Q: What is the target, and where does the binder sit?

A: It is a C2 NT-type domain-containing protein from Dimargaritaceae, possibly just one domain of it. The site spans a helical stretch near the N-terminus and a lysine- and arginine-bearing strand with its adjoining loop.

Q: These are the starting sequences.

Target: MQSLYHWFVSKQRLVTFDVRVTLHEIVNVPLVSGRFYVKWRIKCPNSPSGYTMKTPIAEHRVTWEEVLSKKVEMVIGKDGVLSPCELQLWVRQEMNQEKPRNLGVLNINLAEYAREGLTTHRYLLQESKSNSTIKITLRMKQTDGDDKYKTPPLTKQQLTSAMPDISRRTKPARLKTRKLMCQVHILK

Binder, 65 residues: NPPPTEAQEQDQVKFEFLLPLYYEARDDLSPKQLRVLKKMLREIARKYPDDEEVRRKYEEFLRRQ

A model of the two together, with the target as the first chain:
Amino acid sequence: MQSLYHWFVSKQRLVTFDVRVTLHEIVNVPLVSGRFYVKWRIKCPNSPSGYTMKTPIAEHRVTWEEVLSKKVEMVIGKDGVLSPCELQLWVRQEMNQEKPRNLGVLNINLAEYAREGLTTHRYLLQESKSNSTIKITLRMKQTDGDDKYKTPPLTKQQLTSAMPDISRRTKPARLKTRKLMCQVHILK
Amino acid sequence: NPPPTEAQEQDQVKFEFLLPLYYEARDDLSPKQLRVLKKMLREIARKYPDDEEVRRKYEEFLRRQ
């Protein structure tokens, strides 16, 4: 179970998490047909990766509801802040006898979630021609190591729901003008 | 062009973790630990001579010795 980290990093700086990620769905996909999957990778020393099932699109939505669970070793930086550990996601369309087409990418720094418990967010896909979003549930449960580290702040720019208080606090009867936004957020 | 193989991707991540350890923890590592770290970096760089990013970073590592 030891990683190469134990050869080079003081044991007091090593922490271990059970990481559980549910890849729920993408929405607002501007395509009417095709099969889609998510390739994922966690950038930690053993660097696990995988794919969801290739799933047909229906009503501009692709639903997987697939769970990955991995044990991840992370490092507390010398400044006492948990060092970055990225979960990389590629949303891809399967192509007949051609390389897959990337619809979008997302990088999530797991260190931001180390003390957040169970979270569910919608994330805006990057490097995409559309405003497609991916719904993800994350849980990080520390199983070993010192618990006296600080976490980096959440990267709010990735979250489409990062401003629900602004829209909800000013949620007037003019939901029609937000209908274009709701079309983008016809997240169902 | 085809993506890197799974094995190459794993070694790229390993390289990305090992290289900063050398720069950040050099004074904290024993001579044996430094030799092992250098050997691991060298082995990855030799395994993928066509990986431009690994090659560039390894060449800079050699210059800073």
């Amino acid at each position: 179970m030891q990683s190469l980290y134990h050869w080079f990093v003081s044991k007091q700086r090593l922490v271990t998490f059970d990481v559980r990620v549910t890849l729920h769905e993408i929405v607002n996909v501007p395509l009417v047909s095709g099969r889609f999957y998510v390739k994922w990778r966690i950038k930690c020393p053993n660097s696990p990766s995988g794919y969801t099932m290739k799933t047909p699109i229906a009503e501009h939505r692709v639903t997987w509801e697939e769970v990955l669970s991995k044990k991840v070793e992370m490092v507390i930086g010398k400044d006492g802040v948990l060092s970055p550990c990225e979960l990389q996601l590629w949303v891809r369309q399967e192509m007949n006898q051609e390389k897959p087409r990337n619809l979008g990418v997302l990088n999530i720094n797991l260190a931001e979630y180390a003390r957040e418990g169970l979270t569910t967010h919608r994330y805006l896909l990057q490097e995409s021609k559309s405003n497609s979003t991916i719904k993800i549930t994350l849980r990080m449960k520390q199983t070993d190591g010192d618990d006296k580290y600080k976490t980096p702040p959440l990267t709010k720019q990735q979250l489409t729901s990062a401003m629900p208080d602004i829209s909800r606090r000013t949620k007037p009867a003019r939901l029609k003008t937000r209908k274009l936004m709701c079309q983008v957020h016809i997240l169902k | 062009n085809p993506p890197p193989t799974e094995a190459q991707e794993q070694d790229q991540v390993k390289f990305e973790f090992l290289l900063p350890l050398y720069y950040e923890a050099r004074d904290d590592l024993s001579p044996k630990q430094l030799r092992v770290l250098k050997k691991m970096l060298r082995e990855i760089a030799r395994k993928y001579p066509d990986d431009e990013e690994v090659r560039r970073k390894y060449e800079e590592f050699l210059r800073r010795q």

How do they meet?

A: All structures and outcomes here come from computer prediction, with nothing measured at the bench. The binder's first helix pairs acidic side chains with target Lys39, Arg41, Lys43 and Lys78. Nonpolar residues from its first and second helices gather around target Leu4 and Phe8.

Q: What does phenylalanine in place of binder Pro20 do?

A: This candidate comes out ahead in the prediction and becomes the parent, the design to beat. Neither residue keeps a stable target contact. Binder Gln10 gains hydrogen bonds to the backbone of target Asn46 and Ser47, while Phe17 leaves target Lys43, Cys44 and Pro45. Removing a proline may let the first helix settle more regularly.

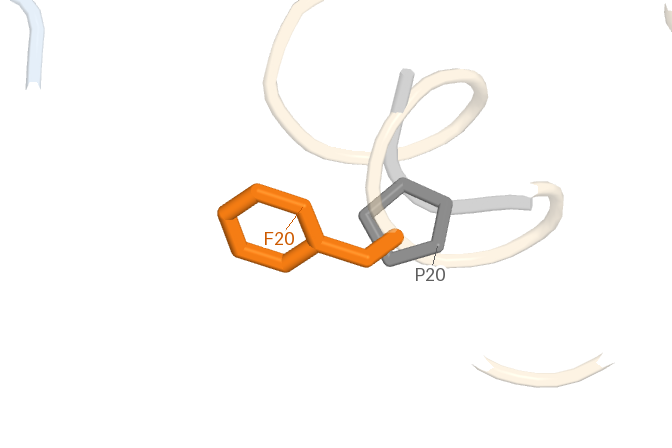
Phenylalanine in place of Pro20, with the old side chain gray, the new one orange and no target residue, otherwise blue, near enough to draw. Each close-up shows one of several predicted models, with close polar atoms joined by dashes; the description keeps to bonds found in a majority of the models.

Q: And serine in place of binder Glu9, with alanine in place of Leu37?

A: Predicted affinity is far lower, and the binder cannot be placed reliably. In the parent, Glu9 forms salt bridges with target Lys39 and Arg41, and Leu37 rests against target Phe8. Shortening both may weaken separate anchors, but their shares are unknown.

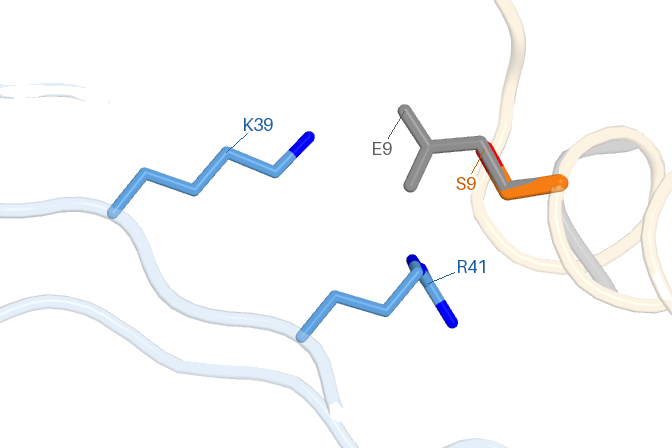
Serine in place of Glu9, overlaid on the parent's pose, beside target Lys39 and Arg41.

Q: What about tyrosine in place of binder Glu16?

A: It is predicted to diminish binding. Glu16 touches target Leu187, whereas tyrosine finds no lasting partner, and binder Gln10 loses its backbone hydrogen bonds to the target. A bulky, neutral ring may be a poor match near target Lys43.

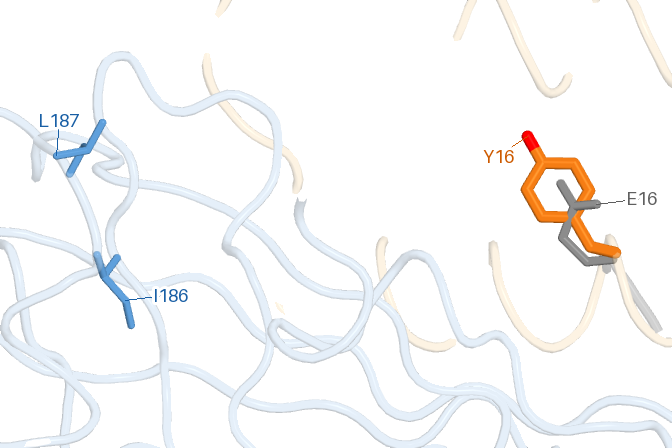
Tyrosine in place of Glu16, near target Ile186 and Leu187.

Q: Tryptophan in place of binder Glu9?

A: Predicted affinity is about unchanged, so the parent stays. The pose shifts, and the salt bridges give way to a ring lying against target Arg41, Lys43 and Ser47. That broad contact may compensate for the lost charge.

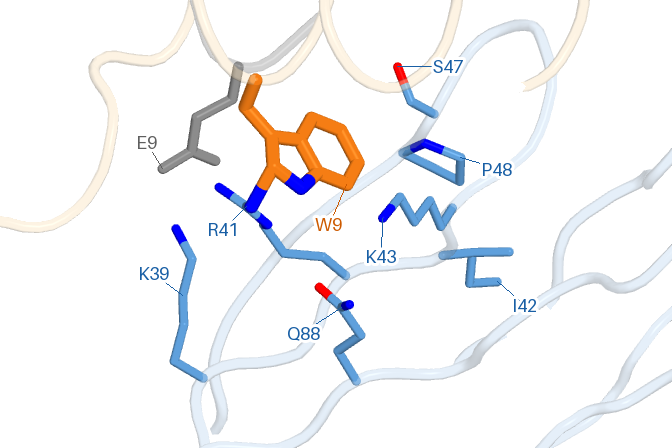
Tryptophan in place of Glu9, among target residues including Lys39, Arg41, Lys43 and Ser47.

Q: How does tryptophan in place of binder Phe17 fare?

A: It comes out level in the prediction and is not kept. Phe17 touches target Tyr5, while tryptophan reaches target Cys44, Pro45 and Val75 and hydrogen-bonds to the Lys43 backbone. Losses at binder Gln10 and Leu18 may offset this.

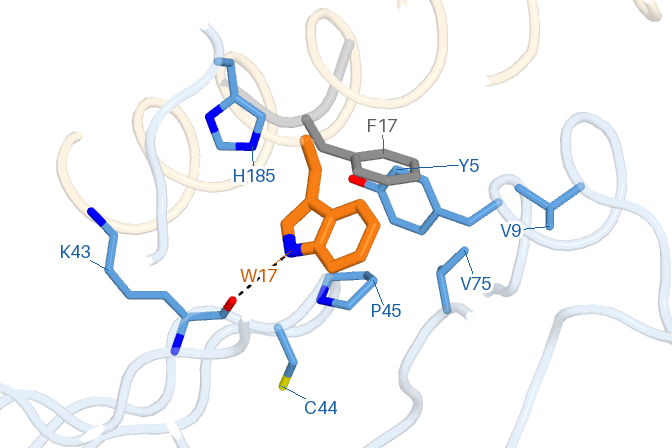
Tryptophan in place of Phe17, with target Tyr5, Lys43, Cys44, Pro45 and Val75.

Q: Phenylalanine in place of binder Leu18, and methionine in place of Leu21?

A: The pair comes out behind in the prediction. Both positions still touch target Phe8, with Phe18 adding target Leu4 and Met21 adding Val9. However, binder Met40 loses target Leu4 and Phe8, suggesting that the new side chains crowd it out.

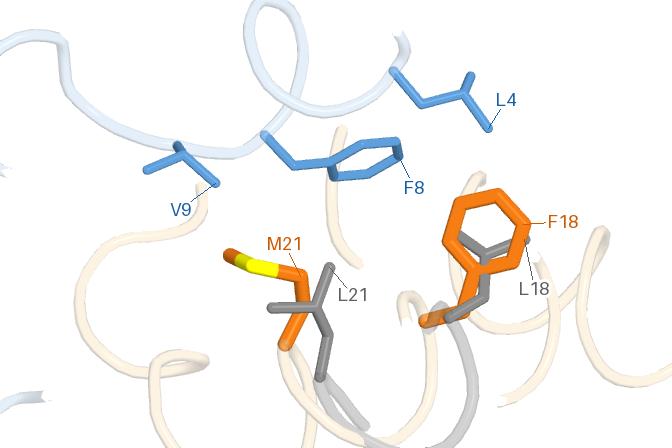
Phenylalanine in place of Leu18 and methionine in place of Leu21, by target Leu4, Phe8 and Val9.

Q: Aspartate in place of binder Glu16, and isoleucine in place of Phe17?

A: Together they are predicted to boost binding greatly, making this the new parent. Position 16 trades target Leu187 for a salt bridge with Lys43. Position 17, previously against target Tyr5, now also meets Leu4, Cys44 and Pro45. The smaller side chains may fit more closely, though neither can be credited alone.

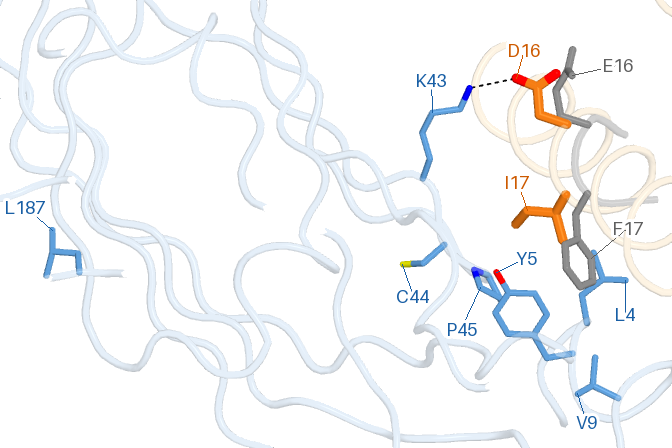
Aspartate in place of Glu16 and isoleucine in place of Phe17, with target Leu4, Tyr5, Lys43, Cys44 and Pro45.

Q: What follows from glutamate in place of binder Phe20?

A: Predicted affinity is lower. In this parent Phe20 leans against target Ser83, a contact glutamate does not keep, and binder Glu6 and Glu9 lose their salt bridges to target Arg41. The ring itself therefore seems useful, beyond replacing proline.

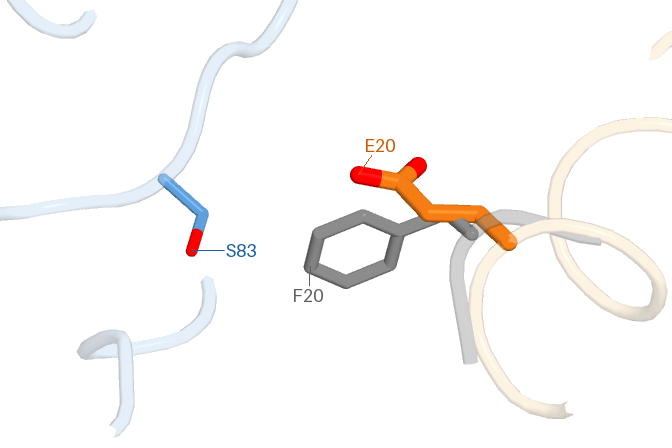
Glutamate in place of Phe20, near target Ser83.

Q: Tyrosine in place of binder Ile17, with valine in place of Asp28?

A: This candidate comes out far behind in the prediction, with no dependable binding arrangement. It gives up Ile17's fit between the target's helix and loop, and Asp28's salt bridge to target Arg13. Either could matter, and bulk alone is a doubtful explanation, since an earlier parent tolerates tryptophan at 17.

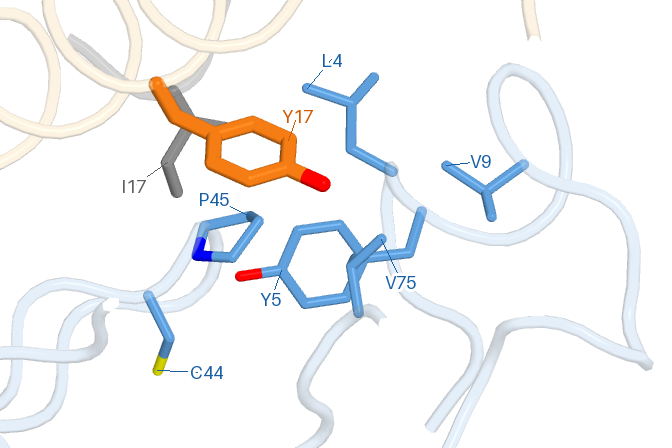
Tyrosine in place of Ile17, among target Leu4, Tyr5, Cys44 and Pro45.

Q: Methionine in place of binder Val13, and phenylalanine in place of Leu18?

A: These substitutions are predicted to diminish binding sharply. Position 13 keeps target Lys43 but swaps Ser47 for Arg41, and position 18 keeps target Leu4 but loses Phe8. Binder Ile17 also leaves target Tyr5, so the larger side chains may displace the helix.

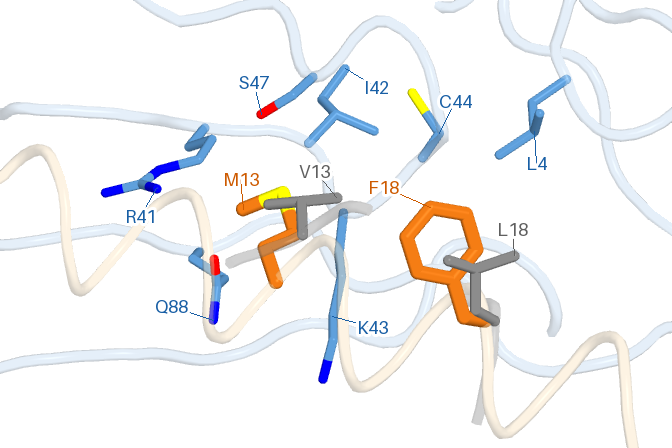
Methionine in place of Val13 and phenylalanine in place of Leu18, with target Leu4, Arg41, Lys43 and Ser47.

Q: Aspartate in place of binder Glu6, and asparagine in place of Asp27?

A: Predicted affinity is lower. Asp6 retains the salt bridge to target Arg41 but drops the hydrogen bond to Ser49, perhaps for lack of reach. Asn27 loses a glancing contact with target Lys78, and binder Asp28 parts from target Arg13. Either substitution could be responsible.

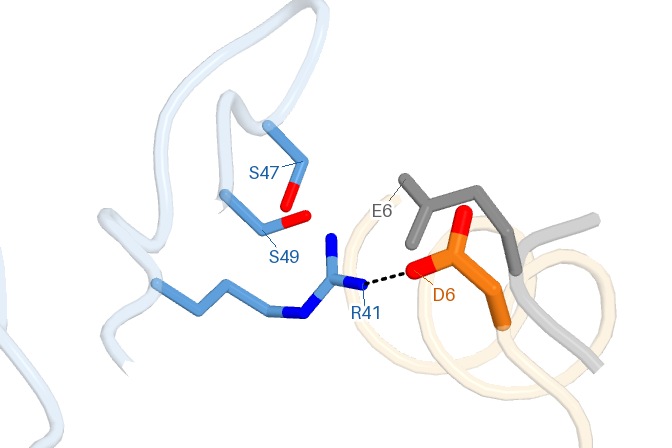
Aspartate in place of Glu6, beside target Arg41, Ser47 and Ser49.

Q: What about glycine in place of binder Asn1?

A: Predicted affinity hardly moves, and the parent stands. A backbone hydrogen bond with target Lys99 disappears, so this terminal contact probably contributes little.

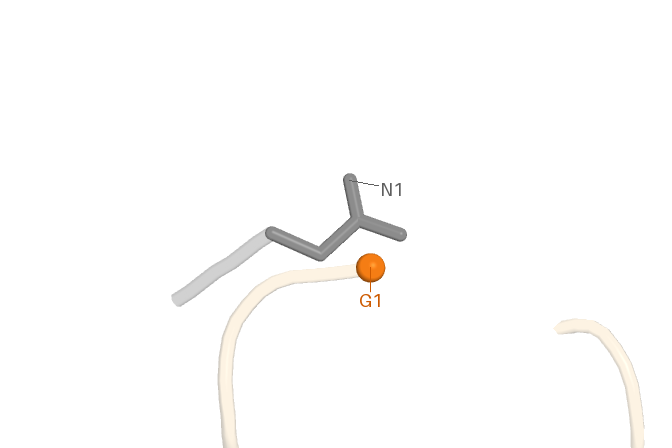
Glycine in place of Asn1, with the parent overlaid on the new pose and no target residue within drawing range.

Q: Isoleucine in place of binder Leu21, and methionine in place of Leu37?

A: The candidate comes out behind in the prediction. Ile21 keeps target Tyr5 and Phe8 and adds Val9, while Met37 stays on Phe8. Yet binder Met40 loses target Leu4, and Asp16 lies less snugly against target Lys43, hinting that side-chain shape matters here alongside hydrophobicity.

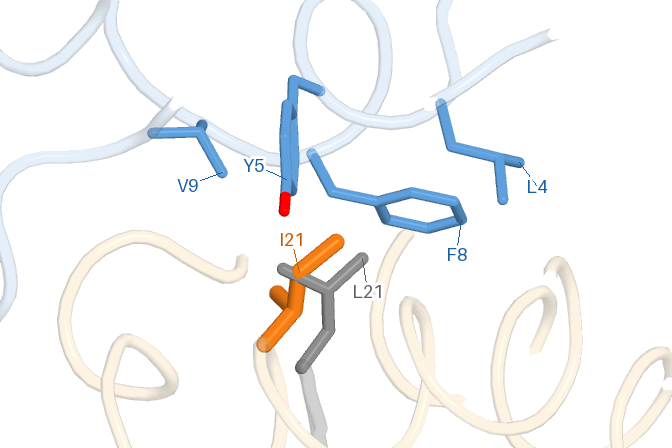
Isoleucine in place of Leu21, by target Leu4, Tyr5, Phe8 and Val9.

Q: Arginine in place of binder Pro3?

A: It is predicted to leave binding much the same, and is not carried forward. Proline only grazes target Lys99. Arginine hydrogen-bonds to the backbone of target Pro100 but lies against target Arg92, where repulsion may cancel the gain.

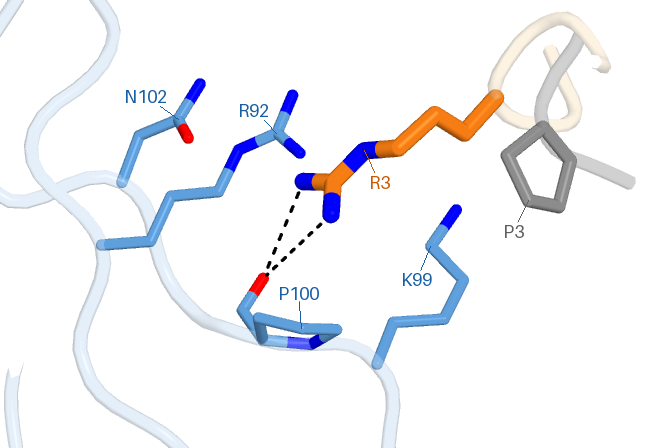
Arginine in place of Pro3, near target Arg92, Lys99, Pro100 and Asn102.

Q: Glutamate in place of binder Val13?

A: Predicted affinity is far lower. Glutamate keeps valine's contacts with target Lys43 and Ser47, adding a salt bridge to Lys43 and a hydrogen bond to the Cys44 backbone. Those contacts do not explain the drop. Burying a charge may be costly, and binder Asp16 sits less closely against target Lys43.

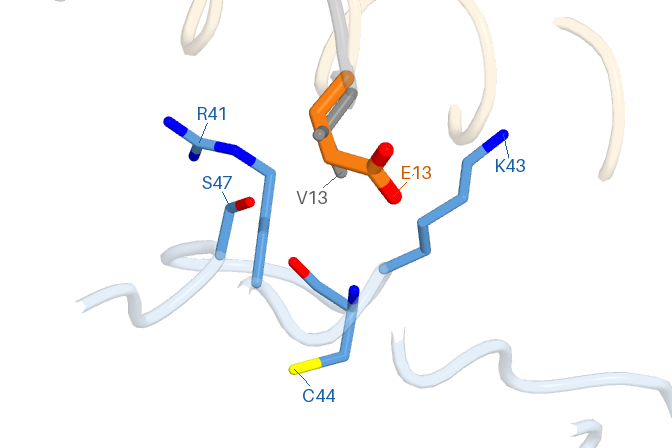
Glutamate in place of Val13, with target Arg41, Lys43, Cys44 and Ser47.

Q: Which design is best overall?

A: The one with aspartate in place of Glu16, isoleucine in place of Phe17 and phenylalanine in place of Pro20. It comes out far ahead of the start in the prediction, with a confidently modelled interface.

Final binder: NPPPTEAQEQDQVKFDILLFLYYEARDDLSPKQLRVLKKMLREIARKYPDDEEVRRKYEEFLRRQ

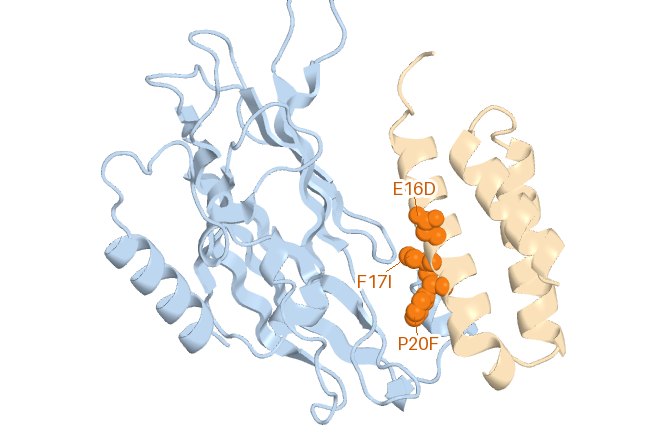
The final complex, with the target pale blue, the binder pale orange and the substituted side chains as orange spheres.

Q: What does this target want from a binder?

A: The predictions favor a nonpolar cluster around target Leu4, Tyr5 and Phe8, supplied by binder Ile17, Leu18, Leu21, Leu37 and Met40. They also favor compact Val13 against target Lys43 and Ser47, and a ring at position 20. Acidic residues complete the interface: binder Glu6 and Glu9 at the target's Lys39 and Arg41 patch, Asp16 at Lys43, and Asp28 at Arg13. Tryptophan at 9 or 17 is tolerated in an earlier parent, and the N-terminal substitutions matter little.

The predictions argue against glutamate at 13 or 20, tyrosine at 16 and, on evidence from paired substitutions only, methionine at 13 or reshaping the leucines around target Phe8.